Mutating a minibinder for a Streptococcus uberis protein

The target was a DUF6287 domain-containing protein from Streptococcus uberis.

Target sequence: MANELQKRDFSPIAGTWKNDLGEVLIIAADGSFTLDYKQTDGTVTRGQDKIGNGYIHENCYLASITGAGLLVTPAGVKNAHIGTVYNQDSITMGQSIEADKHPFFKQ

Starting binder: QNSVEIFVPIDPSNPKKVIKLYSDKVFAAIERKFGKDGLKKFKEESAAVHKEAAKKLEEYAKKGGSKEEGKEIAEDFILKMSVVAHKFVRENQ

Structure prediction before any mutation:
């Protein structure tokens, strides 16, 4: 996982990811992605971007996406932002300084 | 409630403005949660990230840097500030 991500091969995280808010993140092997997120009025907005520069931070992969941080945490690894350990690979978006409480899990 | 509550568009032609806008949002959030004393401590702990970005911005301005270079400077700052901010919140909860 880490070796591929550092070389900008996103195959290990490619696929469909969902969180407990019903948001949907779809990642392609080249790092392009879509994110369906729910606005406060209930409408779903689809964002499109590409995973930017990244590096290994506390055994997690931290990369930029349009003005935010995206953190990829392998199963069993302590999340570098919130300290939680999940039993499956997870993606959190470190936009909030209160830590992202809604991890995405692969479907 | 969404995963991108603090969303700062990257304007690659003006990385200094992006850095200021993101930094201002982070500082405001730290002050709201931890008060002025907490913000002062956070400014001390994040100073190295700002110094590095200021150096990159100075070089960028001198050479008339490309759109891509501007984006990279802003992205690097945002990631490093997010690391320092999350560490600060974790340690001062």
């Amino acid at each position: 996982m880490a070796n591929e991500l550092q070389k900008r091969d996103f195959s290990p995280i490619a696929g469909t990811w969902k969180n407990d808010l019903g948001e949907v993140l779809i990642i392609a092997a080249d790092g392009s992605f879509t994110l369906d997120y729910k606005q406060t009025d209930g409408t779903v907005t689809r964002g499109q971007d590409k995973i930017g520069n990244g590096y290994i931070h506390e055994n997690c992969y931290l990369a930029s996406i349009t003005g935010a941080g995206l953190l990829v945490t392998p199963a069993g690894v302590k999340n570098a932002h919130i300290g939680t350990v999940y039993n499956q690979d997870s993606i959190t978006m470190g936009q909030s300084i209160e830590a992202d409480k809604h991890p995405f899990f692969k479907q | 409630q969404n995963s991108v509550e603090i969303f700062v568009p990257i304007d690659p032609s003006n990385p200094k403005k992006v850095i200021k806008l993101y930094s201002d949002k982070v500082f405001a959030a730290i002050e709201r949660k931890f008060g002025k004393d907490g913000l002062k401590k956070f400014k001390e702990e994040s100073a190295a990230v700002h110094k590095e970005a200021a150096k990159k911005l100075e070089e960028y301005a001198k050479k008339g840097g490309s759109k891509e270079e501007g984006k990279e400077i802003a992205e690097d700052f945002i990631l490093k500030m997010s690391v320092v901010a999350h560490k600060f919140v974790r340690e001062n909860q």

All structures and binding effects here were predicted from computer models, and none was measured.

The first round changed S to H at position 3, in the binder's N-terminal loop. The starting design had no reliable pose, so S3 had no known partners. Should the binder carry this mutation, the prediction went, its affinity would rise. H3 hydrogen-bonded to the target's E23 and lay against L35 and M93, probably because its ring offered both a donor and a flat packing surface. This variant became the parent, the design on which further mutations were made.

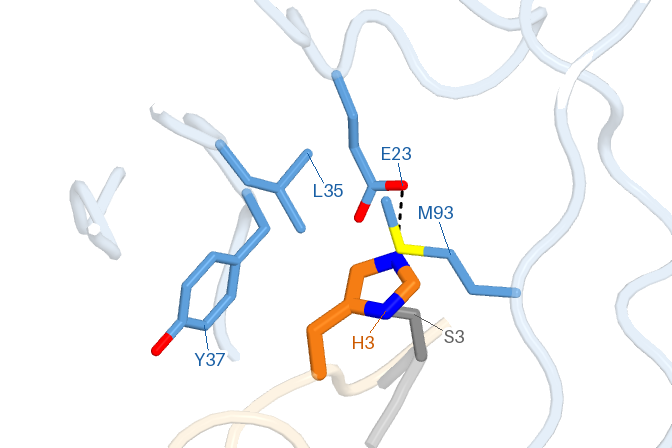
S to H at position 3 near the target's E23, L35, Y37 and M93, with the old side chain gray, the new one orange and target residues blue. The close-ups each come from a single predicted structure, whose polar contacts are dashed; the text follows the consensus of the predictions, so the two can differ.

Round 2 changed K to E at position 25, in the first helix, where the lysine grazed the target's S96. The predicted effect on affinity was detrimental. The variant had no reliable pose. Reversing the charge may have mattered, but so faint a contact explained little.

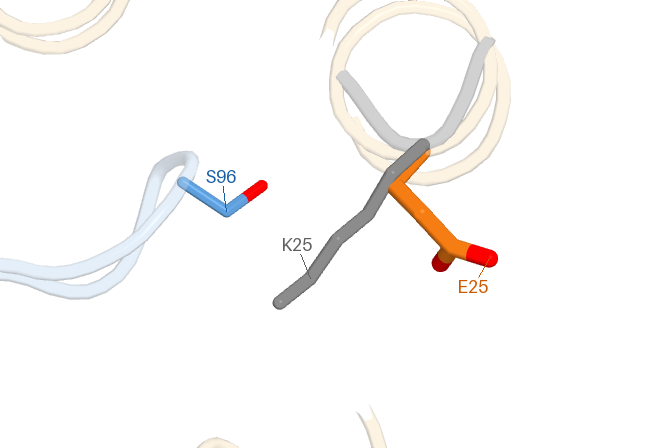
K to E at position 25, with the target's S96.

Round 3 combined I to F at position 6 with K to T at position 25. I6 had rested on the target's I65, A68, M93 and Q95, while K25 brushed S96. The pair appeared detrimental to predicted binding. The binder shifted, F6 paired its backbone with the target's Q95, and T25 found no lasting partner. H3 lost its bond to the target's E23, a possible cost that could not be pinned on either mutation.

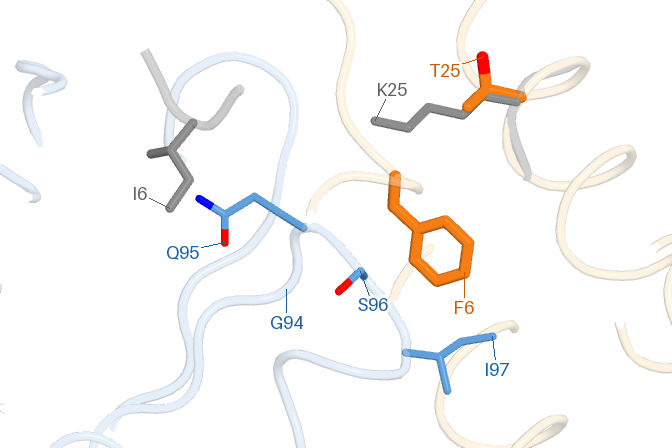
I to F at position 6 and K to T at position 25, with the target's G94 through I97.

Round 4 changed V to S at position 26, a first-helix residue at the edge of the target's S96 and I97. In silico, affinity declined relative to the parent. No dependable pose emerged, perhaps because serine supported the helix less well than the hydrophobic valine.

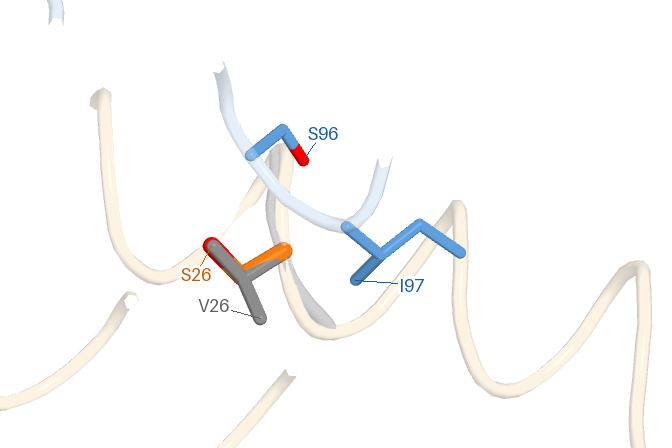
V to S at position 26, with the target's S96 and I97.

Round 5 made two mutations in the third helix, E to Q at position 72 and V to A at position 89. E72 had hydrogen-bonded to the target's N53, and V89 had leaned on I97. With both in place, affinity was expected to fall. The pose became uncertain, and either the lost charge or the smaller hydrophobic side chain could have been responsible.

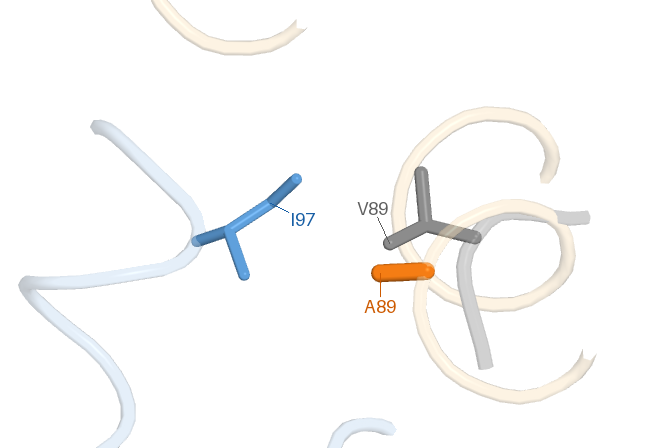
V to A at position 89, with the target's I97.

Round 6 paired F to Q at position 7 with R to Y at position 90. F7 had sat against the target's F33, L35, Y37 and G47 through D49, and R90 had bonded to the backbone of A80. The computed effect on affinity was strongly beneficial. In a shifted pose, Q7 hydrogen-bonded to the target's Q95 and T66 backbone, and Y90 rested on I82. The binder's E5 gained bonds to the target's Q95 backbone and S96. The loop seemed to have found a better polar fit, though neither mutation was tested alone. Both entered the parent.

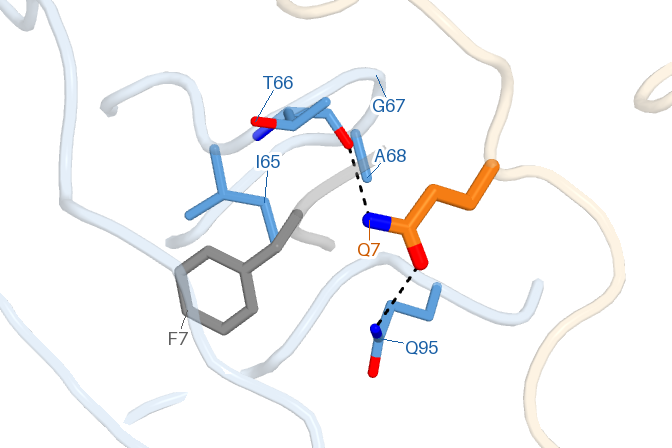
F to Q at position 7, with the target's I65 through A68 and Q95.

Round 7 tried E to D at position 5 and E to L at position 75. E5 had bonded along the target's Q95, S96 and I97, and E75 had touched S64. Together they appeared highly detrimental to modelled binding. No reliable pose remained. Aspartate may have been too short for glutamate's bonds, but the leucine could also have contributed.

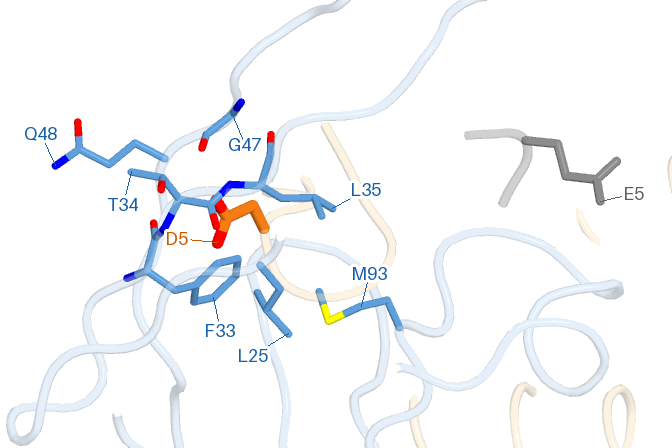
E to D at position 5, with target residues including F33, L35, Q48 and M93.

Round 8 changed N to L at position 2 and Q to K at position 7. N2 had skimmed the target's Q39 and T40, while Q7 bridged T66 and Q95. The variant's computed affinity fell below the parent's. L2 reached the target's E23 and A99, and K7 kept a bond to Q95 but not to the T66 backbone. The binder's H3 and E5 also lost hydrogen bonds, which probably outweighed the gains.

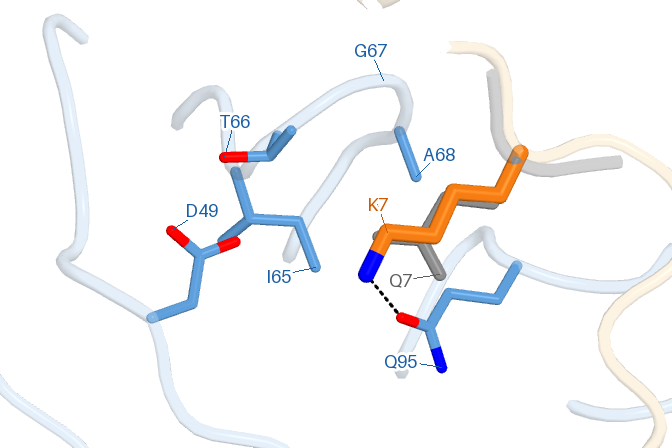
Q to K at position 7, with the target's T66, G67, A68 and Q95.

Round 9 brought E to A at position 5 and A to R at position 29. E5 had bonded to the target's Q95 through I97, and A29 had nestled against I97. A binder carrying both was predicted to lose much of its affinity. It had no dependable pose. Alanine could make no side-chain hydrogen bonds, and arginine may have crowded a spot suited to something small.

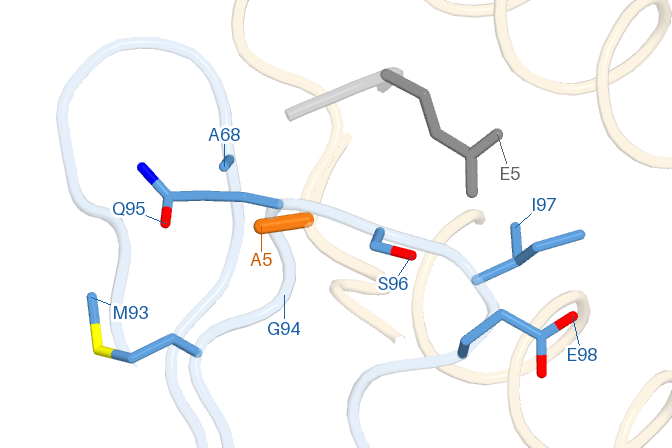
E to A at position 5, with the target's A68 and M93 through E98.

Round 10 combined V to G at position 4 with V to S at position 83. V4 had lain against the target's Y37 and Q95, while V83, in the third helix, only brushed H57, L62 and H81. The expected effect on affinity was a large gain. S83 hydrogen-bonded to both target histidines, which plausibly suited a small hydroxyl. G4 made little contact, but the binder's Q1 now reached the target's L21, E23 and S96, perhaps through added loop flexibility. The credit could not be divided, and both mutations joined the parent.

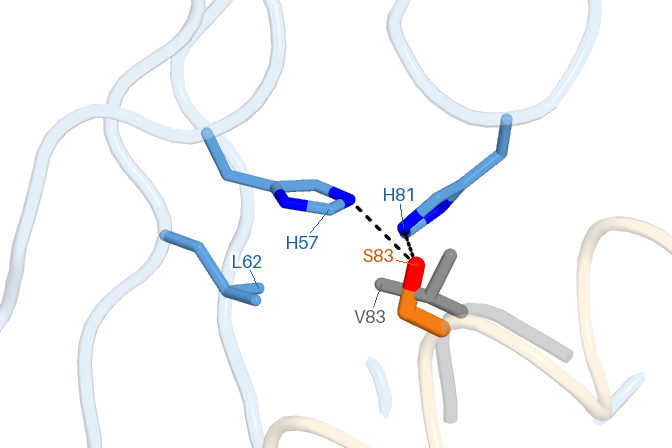
V to S at position 83, with the target's H57, L62 and H81.

Round 11 changed H to F at position 3 and I to K at position 10. H3 had bonded to the target's E23 and touched L35, Y37 and Q95, and I10 had covered T66 and G67. The combination appeared very damaging to predicted binding. The pose moved, leaving F3 with only a faint touch on the target's Q95 and K10 with no consistent partner. Phenylalanine could not replace histidine's hydrogen bond, one likely part of the loss.

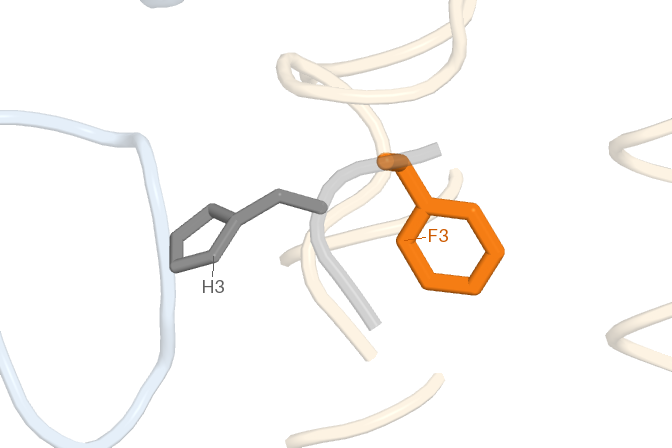
H to F at position 3, with no target residue near enough to draw.

Round 12 tried S to R at position 82 and K to R at position 87. S82 had grazed the target's G94, and K87 had formed a salt bridge with E58 beside H81. In silico, affinity dropped far below the parent's. R87 kept the bridge, and the arginines bonded to the target backbone at A68 and A80. However, the binder shifted and Q1 lost contacts, suggesting that the added bulk displaced it.

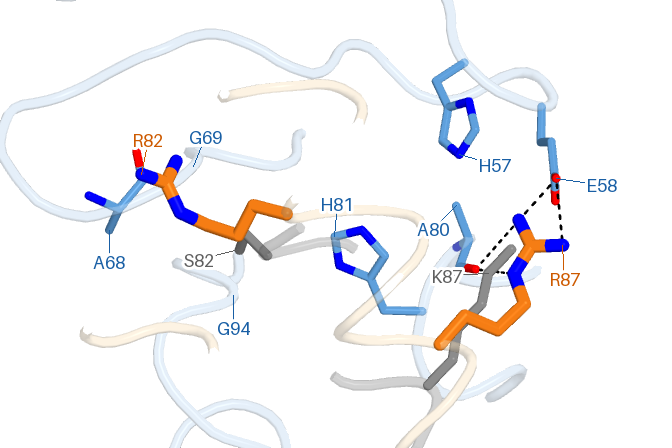
S to R at position 82 and K to R at position 87, with the target's E58, A68, A80 and H81.

Round 13 changed I to V at position 10, which had rested on the target's T66 and G67. Should the binder carry this mutation, its affinity was predicted to fall sharply. V10 held no lasting contact, the pose moved, and the binder's Q1 and E5 lost hydrogen bonds. Since lysine had also lost contact here, the site seemed to need isoleucine's combination of reach and hydrophobicity.

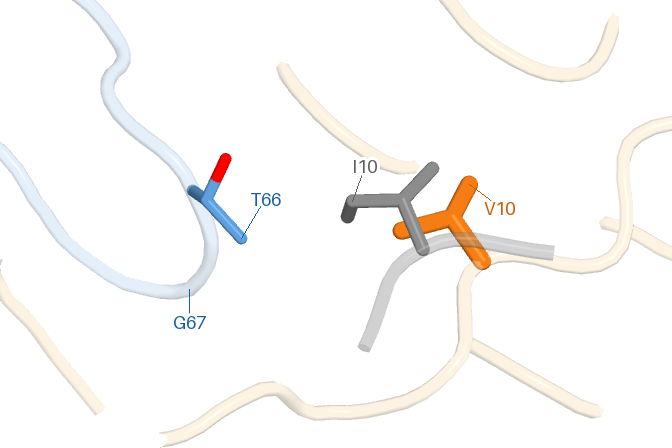
I to V at position 10, with the target's T66 and G67.

Round 14 paired D to V at position 76 with S to N at position 83. D76 had lightly touched the target's Y55, and S83 had bonded to H57 and H81. The modelled effect on affinity was severely detrimental. No reliable pose was found. Asparagine may have been too large to sit between the histidines, though the valine remained a suspect too.

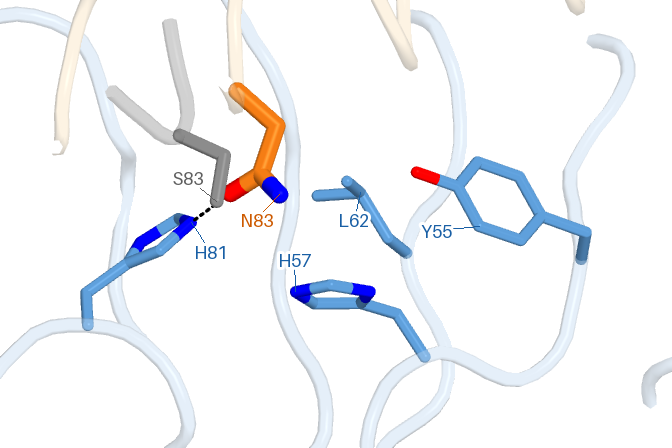
S to N at position 83, with the target's Y55, H57, L62 and H81.

Round 15 combined E to D at position 5 with E to S at position 75. E5 had bonded along the target's Q95 through I97, and E75 had met S64. These appeared strongly detrimental to computed binding. The pose was again uncertain, consistent with aspartate being too short, although position 75 had changed alongside it both times.

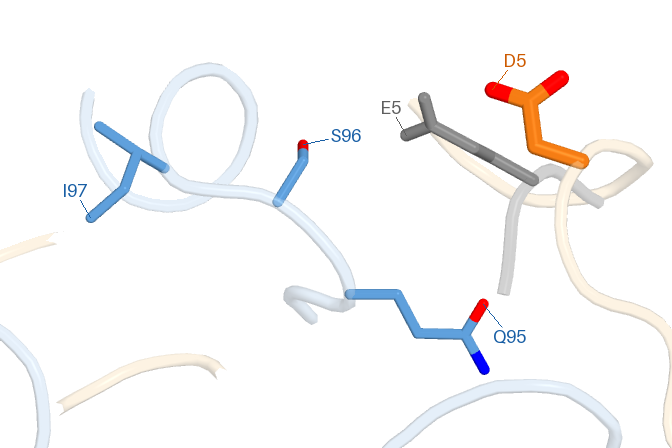
E to D at position 5, with the target's Q95, S96 and I97.

Round 16 changed V to I at position 8 and Y to F at position 22. V8 had paired its backbone with the target's G67, which Y22 just brushed. Simulated affinity declined steeply relative to the parent. The binder moved, I8 lost the backbone bond, and F22 had no regular partner. The larger side chain at position 8 may have pushed the loop out of line.

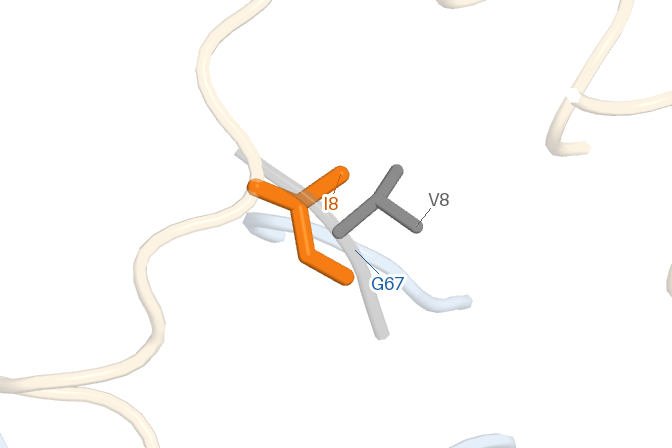
V to I at position 8, with the target's G67.

Round 17 changed V to L at position 89, which had leaned on the target's I97. With leucine there, affinity was expected to fall a long way. L89 still touched that isoleucine, but the binder's Q1, H3 and E5 each lost contact with part of the target. The local packing did not explain this, though extra bulk may have disturbed the loop indirectly.

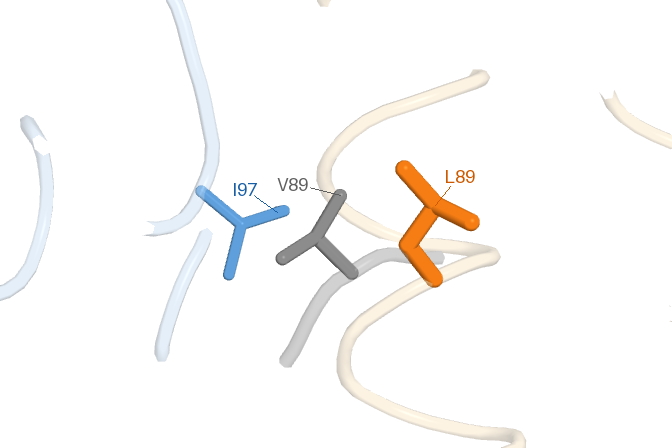
V to L at position 89, with the target's I97.

Round 18 changed E to Q at position 5, the residue bonded to the target's Q95, S96 and I97. The predicted effect on affinity was a large loss. The pose shifted, and Q5 kept only its backbone pairing with the target's Q95. Taken with the aspartate and alanine variants, this suggested that the site needed both glutamate's length and its carboxylate.

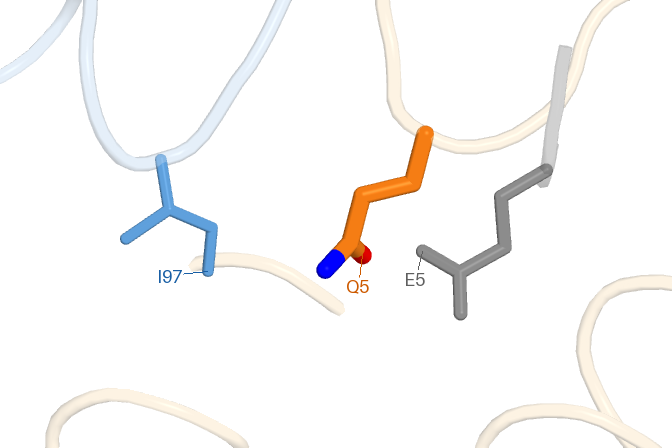
E to Q at position 5, with the target's I97.

The best design was the one from round 10, carrying H3, G4, Q7, S83 and Y90. It had a confidently modelled interface and far better predicted binding than the start.

Final binder: QNHGEIQVPIDPSNPKKVIKLYSDKVFAAIERKFGKDGLKKFKEESAAVHKEAAKKLEEYAKKGGSKEEGKEIAEDFILKMSSVAHKFVYENQ

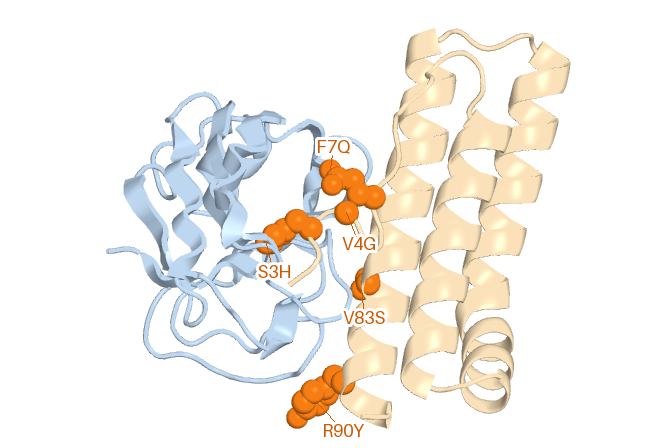
The final complex, with the target pale blue, the binder pale orange and side chains that differ from the start as orange spheres.

The predictions favored an N-terminal loop that paired its backbone with the target's Q95 and G67 and was held by well-placed side chains. On the binder, that meant polar Q1 and H3 for the target's E23, glutamate at position 5 for S96 and the I97 backbone, glutamine at position 7 for the T66 backbone, and isoleucine at position 10 over T66 and G67.

From the helices, the models favored compact hydrophobic residues at binder positions 29 and 89 against the target's I97, and a small hydroxyl at position 83 between H57 and H81. The binder's K33 and K87 met the target's E98 and E58, its H86 bonded to D100, and its L79 and Y90 covered L62 and I82, though none of these was tested alone. The predictions argued against extra bulk on this helical face and against assuming that similar residues were interchangeable. E to Q at position 5, I to V at position 10 and V to L at position 89 were each enough to lower predicted affinity sharply.